Client: The target is the HTH-type transcriptional repressor NsrR from a Flavobacteriales bacterium.

Target sequence: MFSKACEYGIRAAMCLASFGRTDRRMSIREVAERTGSPEAFTAKVLRKLVEGGVVVSQRGPHGGFLISPEQARKIRISHIVDLIDGDSVYKGCGLGLDTCDARKPCPLHDQFAKVRADLRSMLEGTTLHDVVNGVPLDRIILKR

Starting minibinder: DIKSQLKKIVAILKKMIDYVEKAFEEAKKKGDSKKIKETEKMLKNLISILRIILILLGFSPNQ

This is the structural model for those sequences.
């Protein structure tokens, strides 16, 4: 359903949004260390987030990756999901049945449809700011 | 608030995972290879959703 790239994309965005509260730019190495991800994979994920306008990248000795507090208030979690996985996570049966038929009774079909609808609504309504606001920097649980 | 809503979804997901795990074990007992395959797919998708929600709640998905 959600890819590993999507999971790490959300973690990377939370990391950058948290440290962006102090205007601190982060390198690929720093993001990878805090998210528990290989550097090459982190670079690929960050590239997608930069191309999608979620993360700002700057080259040079004072460069790095940043999500400012202003940007964090604009970015929905659904934007990150869309950039990495598209909208496929919301389509189809969602339970992975080979023959998904809404007319055929399934004990979990209606319950899962509601869970998925609620999840979509929350991801569309939740900003990076909403997620990281008030969380101390030493309490960011990206790697523990 | 967002964290309260996420916790409600976690509770629902955990119940769904428990139900599907029981269905998976029952299918293994019967040797129903189609049902085994279906329930494995269902578990993978439910766990994937749970991992995203736990990340947003500030928990490690591997713990």
């Amino acid at each position: 359903m959600f890819s590993k790239a999507c999971e790490y994309g959300i973690r990377a965005a939370m990391c950058l949004a948290s440290f962006g509260r102090t205007d601190r730019r982060m390198s690929i190495r720093e993001v990878a260390e805090r998210t528990g991800s290989p550097e090459a994979f982190t670079a690929k994920v960050l590239r997608k987030l930069v191309e999608g306008g979620v993360v700002v990248s700057q080259r040079g000795p004072h460069g790095g990756f940043l999500i400012s507090p202003e940007q964090a208030r604009k970015i929905r979690i659904s934007h990150i999901v869309d950039l990495i996985d598209g909208d496929s996570v919301y389509k189809g049966c969602g339970l992975g049945l080979d023959t998904c038929d809404a007319r055929k009774p399934c004990p979990l079909h209606d319950q899962f449809a509601k869970v998925r609808a609620d999840l979509r609504s929350m991801l569309e309504g939740t900003t990076l700011h909403d997620v990281v606001n008030g969380v101390p920097l030493d309490r960011i649980i990206l790697k523990r | 608030d967002i964290k309260s809503q996420l916790k409600k979804i976690v509770a629902i997901l955990k119940k769904m995972i428990d139900y599907v795990e029981k269905a998976f074990e029952e299918a293994k007992k019967k040797g129903d290879s189609k049902k085994i395959k279906e329930t494995e797919k269902m578990l993978k998708n439910l766990i994937s959703i749970l991992r995203i929600i736990l990340i947003l709640l500030g928990f490690s998905p591997n713990q």

Consultant: Every structure and outcome here comes from prediction, and none has been measured.

Client: The first step changes the binder's glutamine 5 to phenylalanine, isoleucine 55 to lysine and serine 60 to glutamate. What happens?

Consultant: Gln5 rests on the target's Met122, Ile55 lies against its Glu7 and Arg11, and Ser60 grazes its Ile141 and Arg144. The calculation strongly disfavors the trio, so the starting design remains our template, the best so far. The variant cannot be placed reliably. Lysine might be repelled by Arg11, but no single change can be blamed.

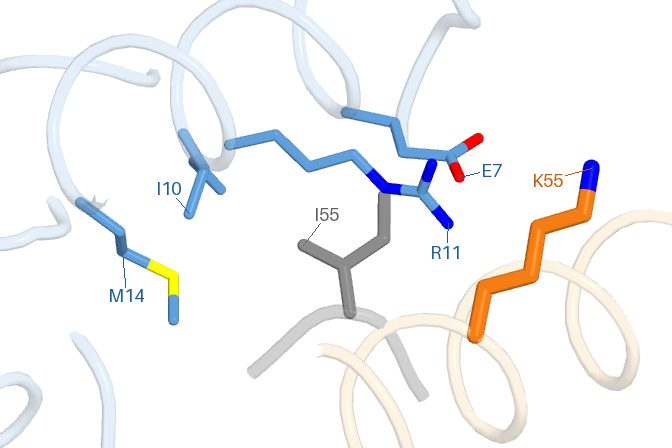
Isoleucine 55 to lysine near target Glu7 and Arg11, with the old side chain gray, the new one orange and target residues blue. These views use one predicted model apiece and draw its polar contacts as dashes; the text counts only contacts that most of the models share.

Client: What about isoleucine 52 to alanine?

Consultant: Ile52, on the binder's second helix, nestles against the target's Phe2, Glu7 and Ile10. Alanine is heavily disfavored, and no dependable complex emerges. A methyl group probably cannot fill this largely nonpolar spot.

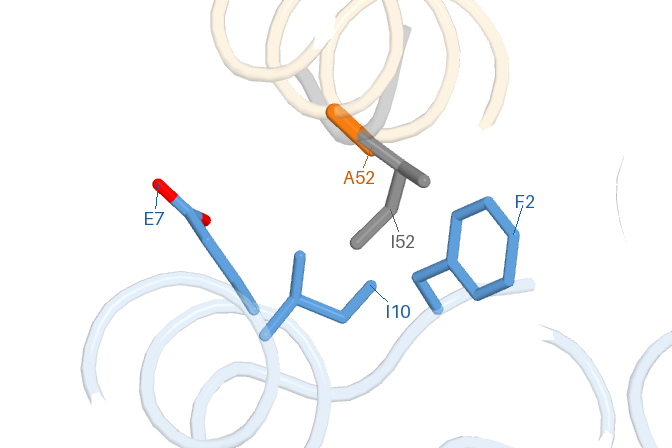
Isoleucine 52 to alanine, beside target Phe2, Glu7 and Ile10.

Client: And its neighbor, isoleucine 53 to leucine?

Consultant: Ile53 sits on the target's Leu119. The calculation is indifferent, so isoleucine stays. Leucine only brushes Leu119 and Met122, while binder Leu46 picks up target Leu95, which may compensate.

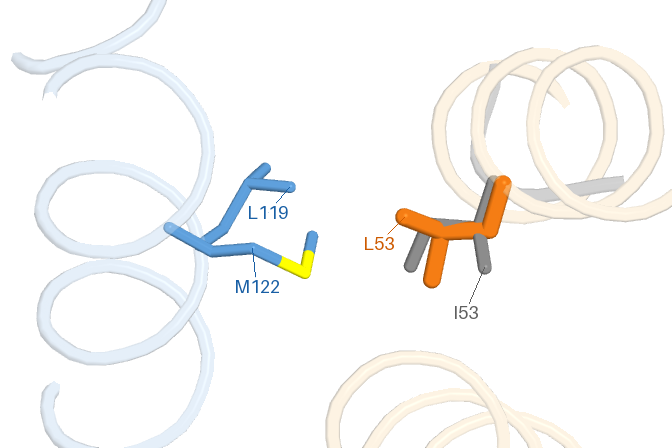
Isoleucine 53 to leucine, with target Leu119 and Met122.

Client: Suppose we change tyrosine 19 to arginine, lysine 41 to leucine and serine 48 to glycine.

Consultant: Tyr19 leans on the target's Leu108. Lys41 meets its Gly96 and forms a salt bridge with Asp98, while Ser48 touches its Met1 and hydrogen-bonds to the Phe2 backbone. The result is about level, and the template stands. Arg19 hydrogen-bonds to target Gln111, Leu41 keeps Gly96 without the salt bridge, and Gly48 hardly reaches Phe2. Gains and losses may cancel.

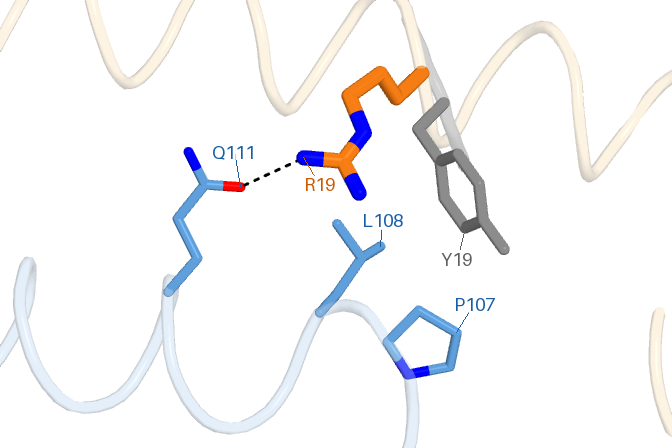
Tyrosine 19 to arginine, near target Pro107, Leu108 and Gln111.

Client: How does leucine 56 to tyrosine fare?

Consultant: Leu56, late in the second helix, fits against the target's Ile77 and Val131. Tyrosine is strongly disfavored by the calculation, with no trustworthy placement. Its large ring and hydroxyl probably suit this aliphatic patch poorly.

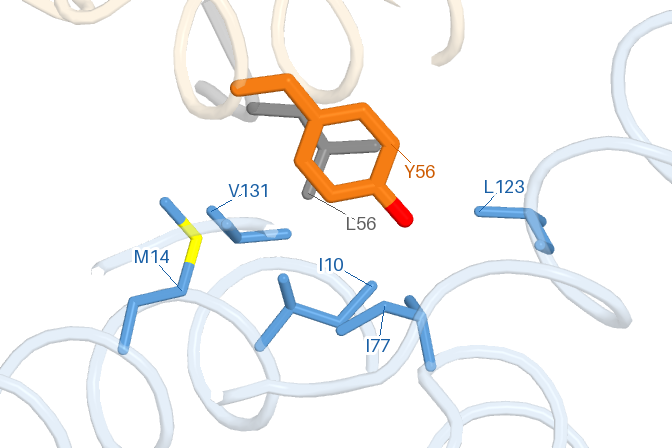
Leucine 56 to tyrosine, among target Ile10, Met14, Ile77, Leu123 and Val131.

Client: What of leucine 13 to valine, lysine 41 to alanine and isoleucine 52 to glutamine?

Consultant: Leu13 contacts the target's Val115, Lys41 its Gly96 and Asp98, and Ile52 its Phe2, Glu7 and Ile10. This set is disfavored by a wide margin and leaves no reliable interface to inspect. Given the alanine result, I suspect the polar glutamine at 52, though this step does not isolate it.

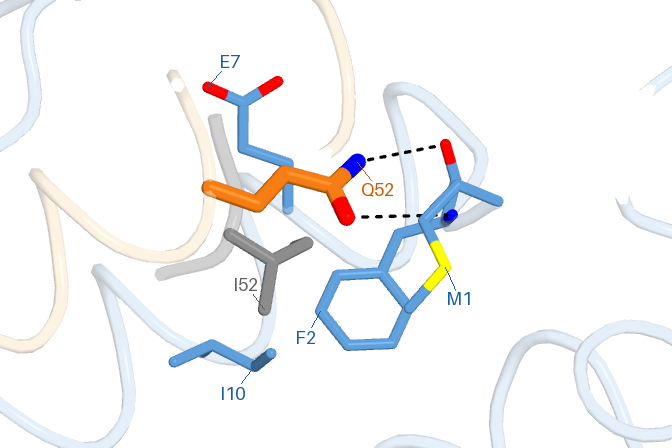
Isoleucine 52 to glutamine, with target Met1, Phe2, Glu7 and Ile10.

Client: Does glutamate 38 to valine matter?

Consultant: Glu38 touches the target's Leu97 and lies near the similarly charged Asp98. The calculation has no real preference, so glutamate remains. Val38 makes no lasting contact, and binder Ser60 gains a hydrogen bond to the backbone of target Lys143. Relief from repulsion may offset the lost packing.

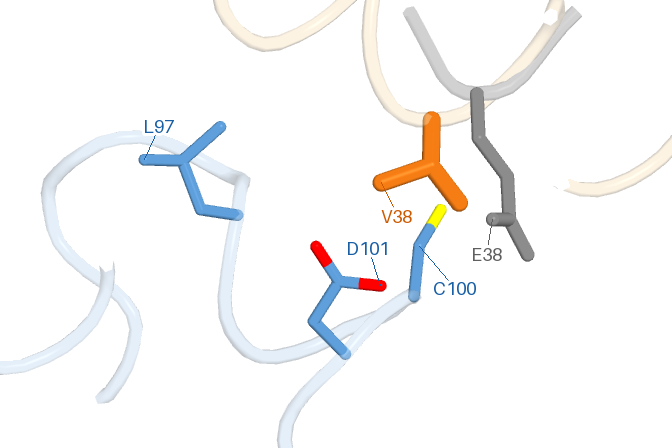
Glutamate 38 to valine, near target Leu97, Cys100 and Asp101.

Client: Take leucine 46 to phenylalanine, arginine 51 to alanine and leucine 56 to glutamate together.

Consultant: Leu46 presses on the target's Phe112, Arg51 lies against its Glu7 and near its positive Lys4, and Leu56 meets its Ile77 and Val131. The calculation sharply disfavors the combination and finds no convincing arrangement. Burying a charge at 56 is a plausible cause, but the other changes may contribute.

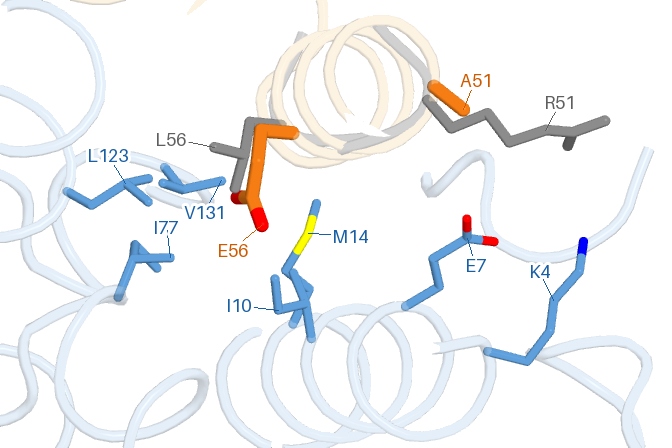
Leucine 56 to glutamate and arginine 51 to alanine, overlaid on the template's pose near target Lys4, Glu7, Ile77 and Val131.

Client: What happens with isoleucine 49 to methionine?

Consultant: Ile49, in the second helix, touches the target's Met1, Phe2 and Phe112. Methionine is favored by the calculation, and this variant becomes the template. Met49 gives up Met1, keeps both phenylalanines and adds the target's Val115, Arg116 and Leu119. Its longer, flexible side chain seems to reach along a target helix where branched isoleucine cannot.

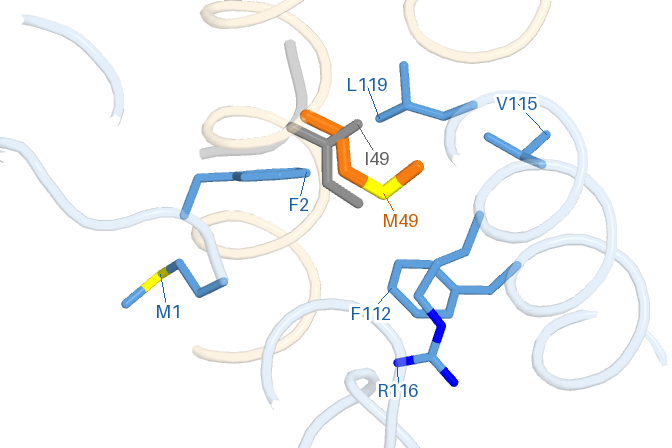
Isoleucine 49 to methionine, with target Phe2, Phe112, Val115, Arg116 and Leu119.

Client: And leucine 56 to tyrosine on this template?

Consultant: Here Leu56 rests on the target's Ile77. Tyrosine is again strongly disfavored, so leucine stays. Tyr56 meets target Thr126 and Val131 instead. Other contacts shift too, with binder Ile9, Ser48 and Pro61 losing their packing against target Asp118, Met1 and Arg11, respectively. Despite some gains elsewhere, the ring probably nudges the binder out of its preferred fit.

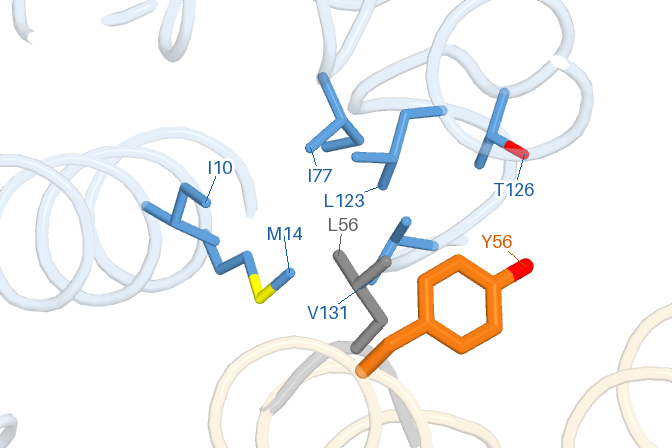
Leucine 56 to tyrosine, beside target Ile77, Thr126 and Val131.

Client: How about glutamine 63 to asparagine?

Consultant: Gln63 ends the binder and has no stable target partner. The change is neutral and is not kept. Asparagine finds no partner either, which likely explains the tie.

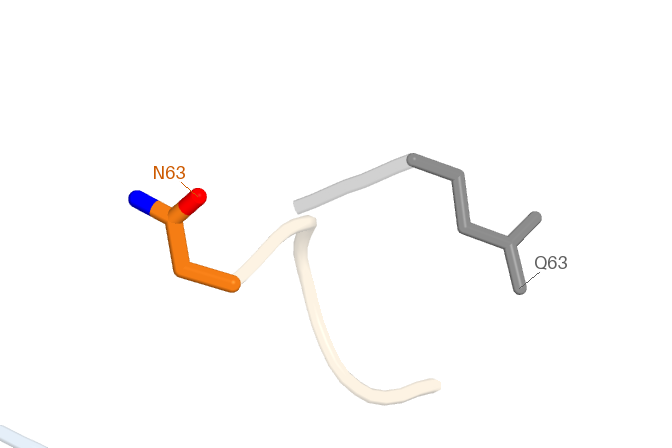
Glutamine 63 to asparagine, with the old binder overlaid on the new pose and no target residue close enough to draw.

Client: Now combine isoleucine 9 to asparagine, alanine 23 to glutamate and glutamine 63 to asparagine.

Consultant: Ile9, in the first helix, lies against the target's Asp118, while the other two make no persistent contact. The calculation disfavors this set. Asn9 merely skims target Asp118 and Met122, and Glu23 and Asn63 remain unengaged. Looser packing at 9 is the likeliest cause, though an effect of Glu23 on the binder itself is possible.

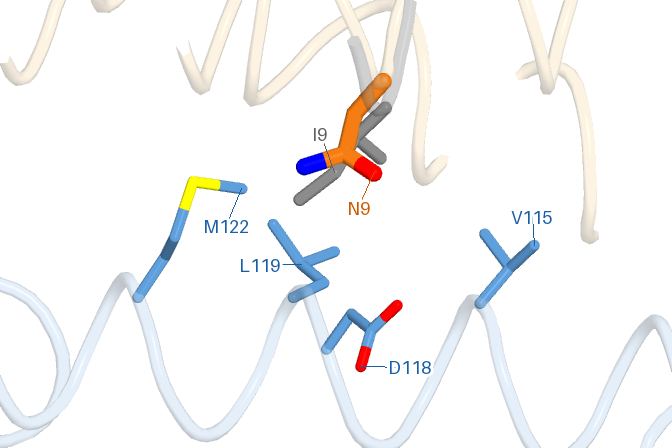
Isoleucine 9 to asparagine, near target Val115, Asp118, Leu119 and Met122.

Client: What does serine 60 to alanine do?

Consultant: Ser60, in the binder's tail, just grazes the target's Arg11. Alanine is neither favored nor disfavored, and the template holds. That faint contact disappears, suggesting it contributes little.

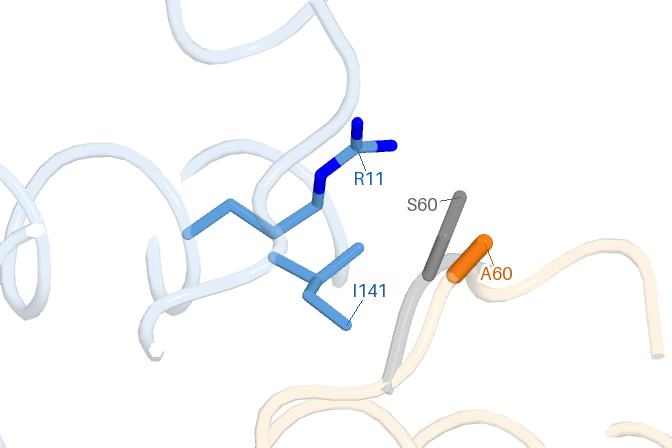
Serine 60 to alanine, with target Arg11 and Ile141.

Client: And asparagine 45 to isoleucine?

Consultant: Asn45 touches the target's Gly94 and Phe112 and hydrogen-bonds to the Gly94 backbone. The two designs come out about even, so asparagine stays. Ile45 lies against target Leu95 and Phe112, and this nonpolar contact may make up for the missing hydrogen bond.

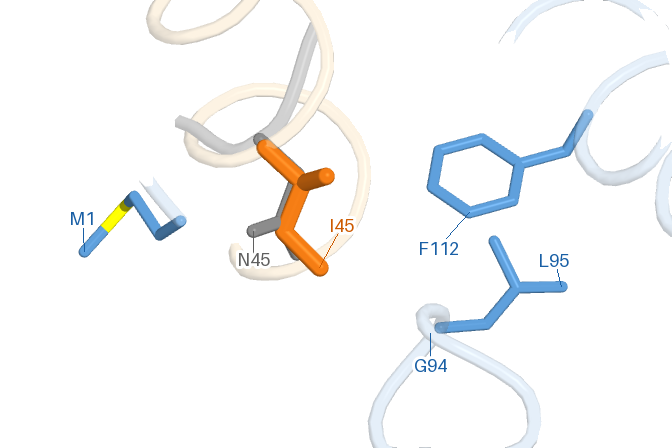
Asparagine 45 to isoleucine, beside target Gly94, Leu95 and Phe112.

Client: Consider glutamate 38 to aspartate, lysine 41 to serine and lysine 44 to arginine.

Consultant: Glu38 brushes the target's Leu95, Gly96 and Leu97, Lys41 rests on its Gly96, and Lys44 skims its Met1. The calculation sees little difference, and none is carried forward. All three replacements touch the target only lightly, so these positions appear peripheral.

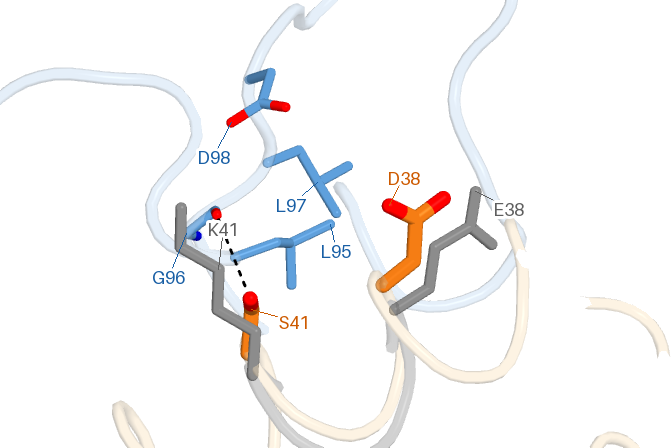
Glutamate 38 to aspartate and lysine 41 to serine, along target Leu95 to Asp98.

Client: What about isoleucine 12 to glycine, tyrosine 19 to lysine and asparagine 45 to aspartate?

Consultant: Ile12 contacts the target's Val115, Tyr19 its Leu108, and Asn45 its Gly94 and Phe112. The calculation favors this step, and all three changes enter the template. Gly12 scarcely reaches Val115, Lys19 hydrogen-bonds to target Gln111, and Asp45 keeps only Phe112. Binder Met16 gains target Leu108, and binder Leu56 gains target Val131. The helices may settle more snugly, but no change earns the credit alone. Arg19 makes a hydrogen bond to Gln111 too, in a step that is neutral.

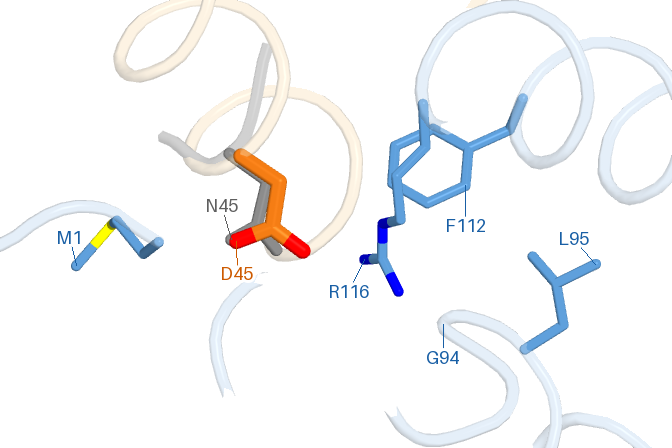
Asparagine 45 to aspartate, near target Gly94, Phe112 and Arg116.

Client: How does lysine 41 to glycine compare?

Consultant: In this template, Lys41 has no consistent contact with the target. The outcome is essentially unchanged, so lysine remains. Gly41 grazes target Gly94, and binder Asp45 gains a hydrogen bond to the backbone of target Met1. The side chain at 41 seems dispensable.

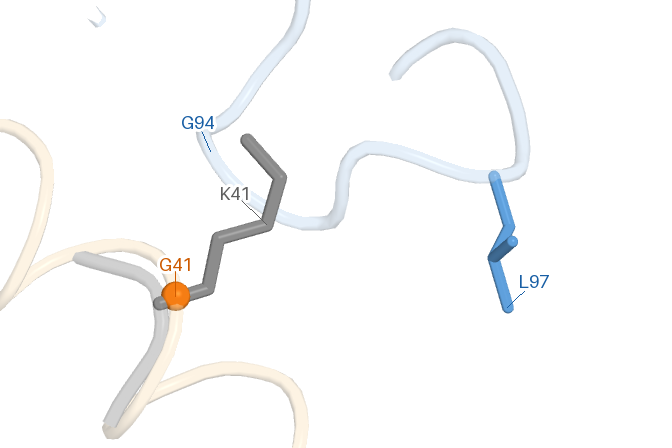
Lysine 41 to glycine, with target Gly94 and Leu97.

Client: And glutamine 5 to leucine?

Consultant: Gln5 lies on the target's Met122. The calculation favors neither, and glutamine stays. Leucine touches the same methionine, while binder Met49 picks up target Met1. Apparently either side chain can cover this spot.

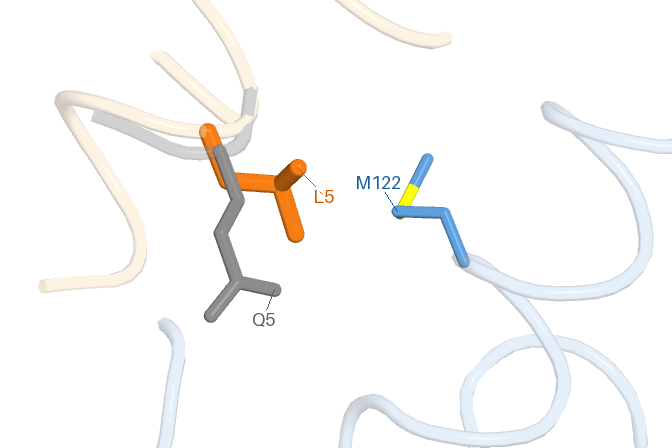
Glutamine 5 to leucine, beside target Met122.

Client: Which design comes out best overall?

Consultant: The one carrying isoleucine 12 to glycine, tyrosine 19 to lysine, asparagine 45 to aspartate and isoleucine 49 to methionine. It is strongly favored over the start, and its interface is predicted with confidence.

Final sequence: DIKSQLKKIVAGLKKMIDKVEKAFEEAKKKGDSKKIKETEKMLKDLISMLRIILILLGFSPNQ

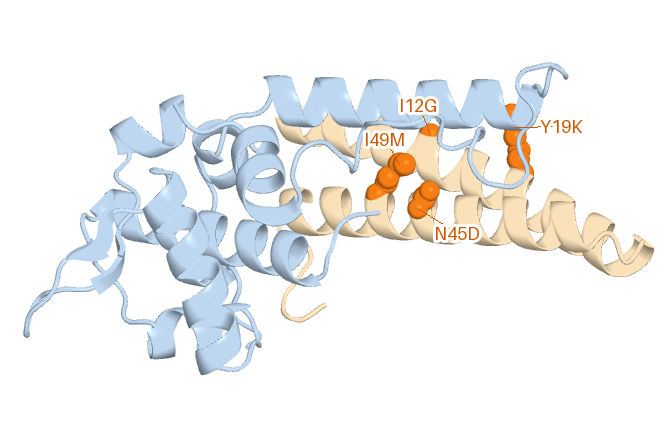
The final complex, with the target pale blue, the binder pale orange and side chains that differ from the start as orange spheres.

Client: So what does this target want from a binder?

Consultant: The predictions favor a largely nonpolar face built from two helices. The clearest evidence concerns the second helix. Position 49 does well with a long, flexible methionine against the target's Phe112, Arg116 and Leu119. Position 52 calls for a substantial hydrophobic residue such as isoleucine against its Phe2, Glu7 and Ile10, and position 56 for a leucine-sized one against its Ile77 and Val131.

Around these, binder Met16, Met42 and Leu46 cover target Phe112, and binder Ile9 and Leu13 meet target Asp118 and Val115, though none is changed in isolation. The binder's Gly12, Lys19 and Asp45 are supported only as a group. Its positions 5, 38, 41, 45, 53, 60 and 63 each tolerate a single substitution without clear benefit.

The predictions argue most directly against shrinking 52 to alanine or enlarging 56 to tyrosine. Less certainly, because the evidence comes from combined changes, they also discourage polar residues at 9 and 52 and new charges at 55 and 56.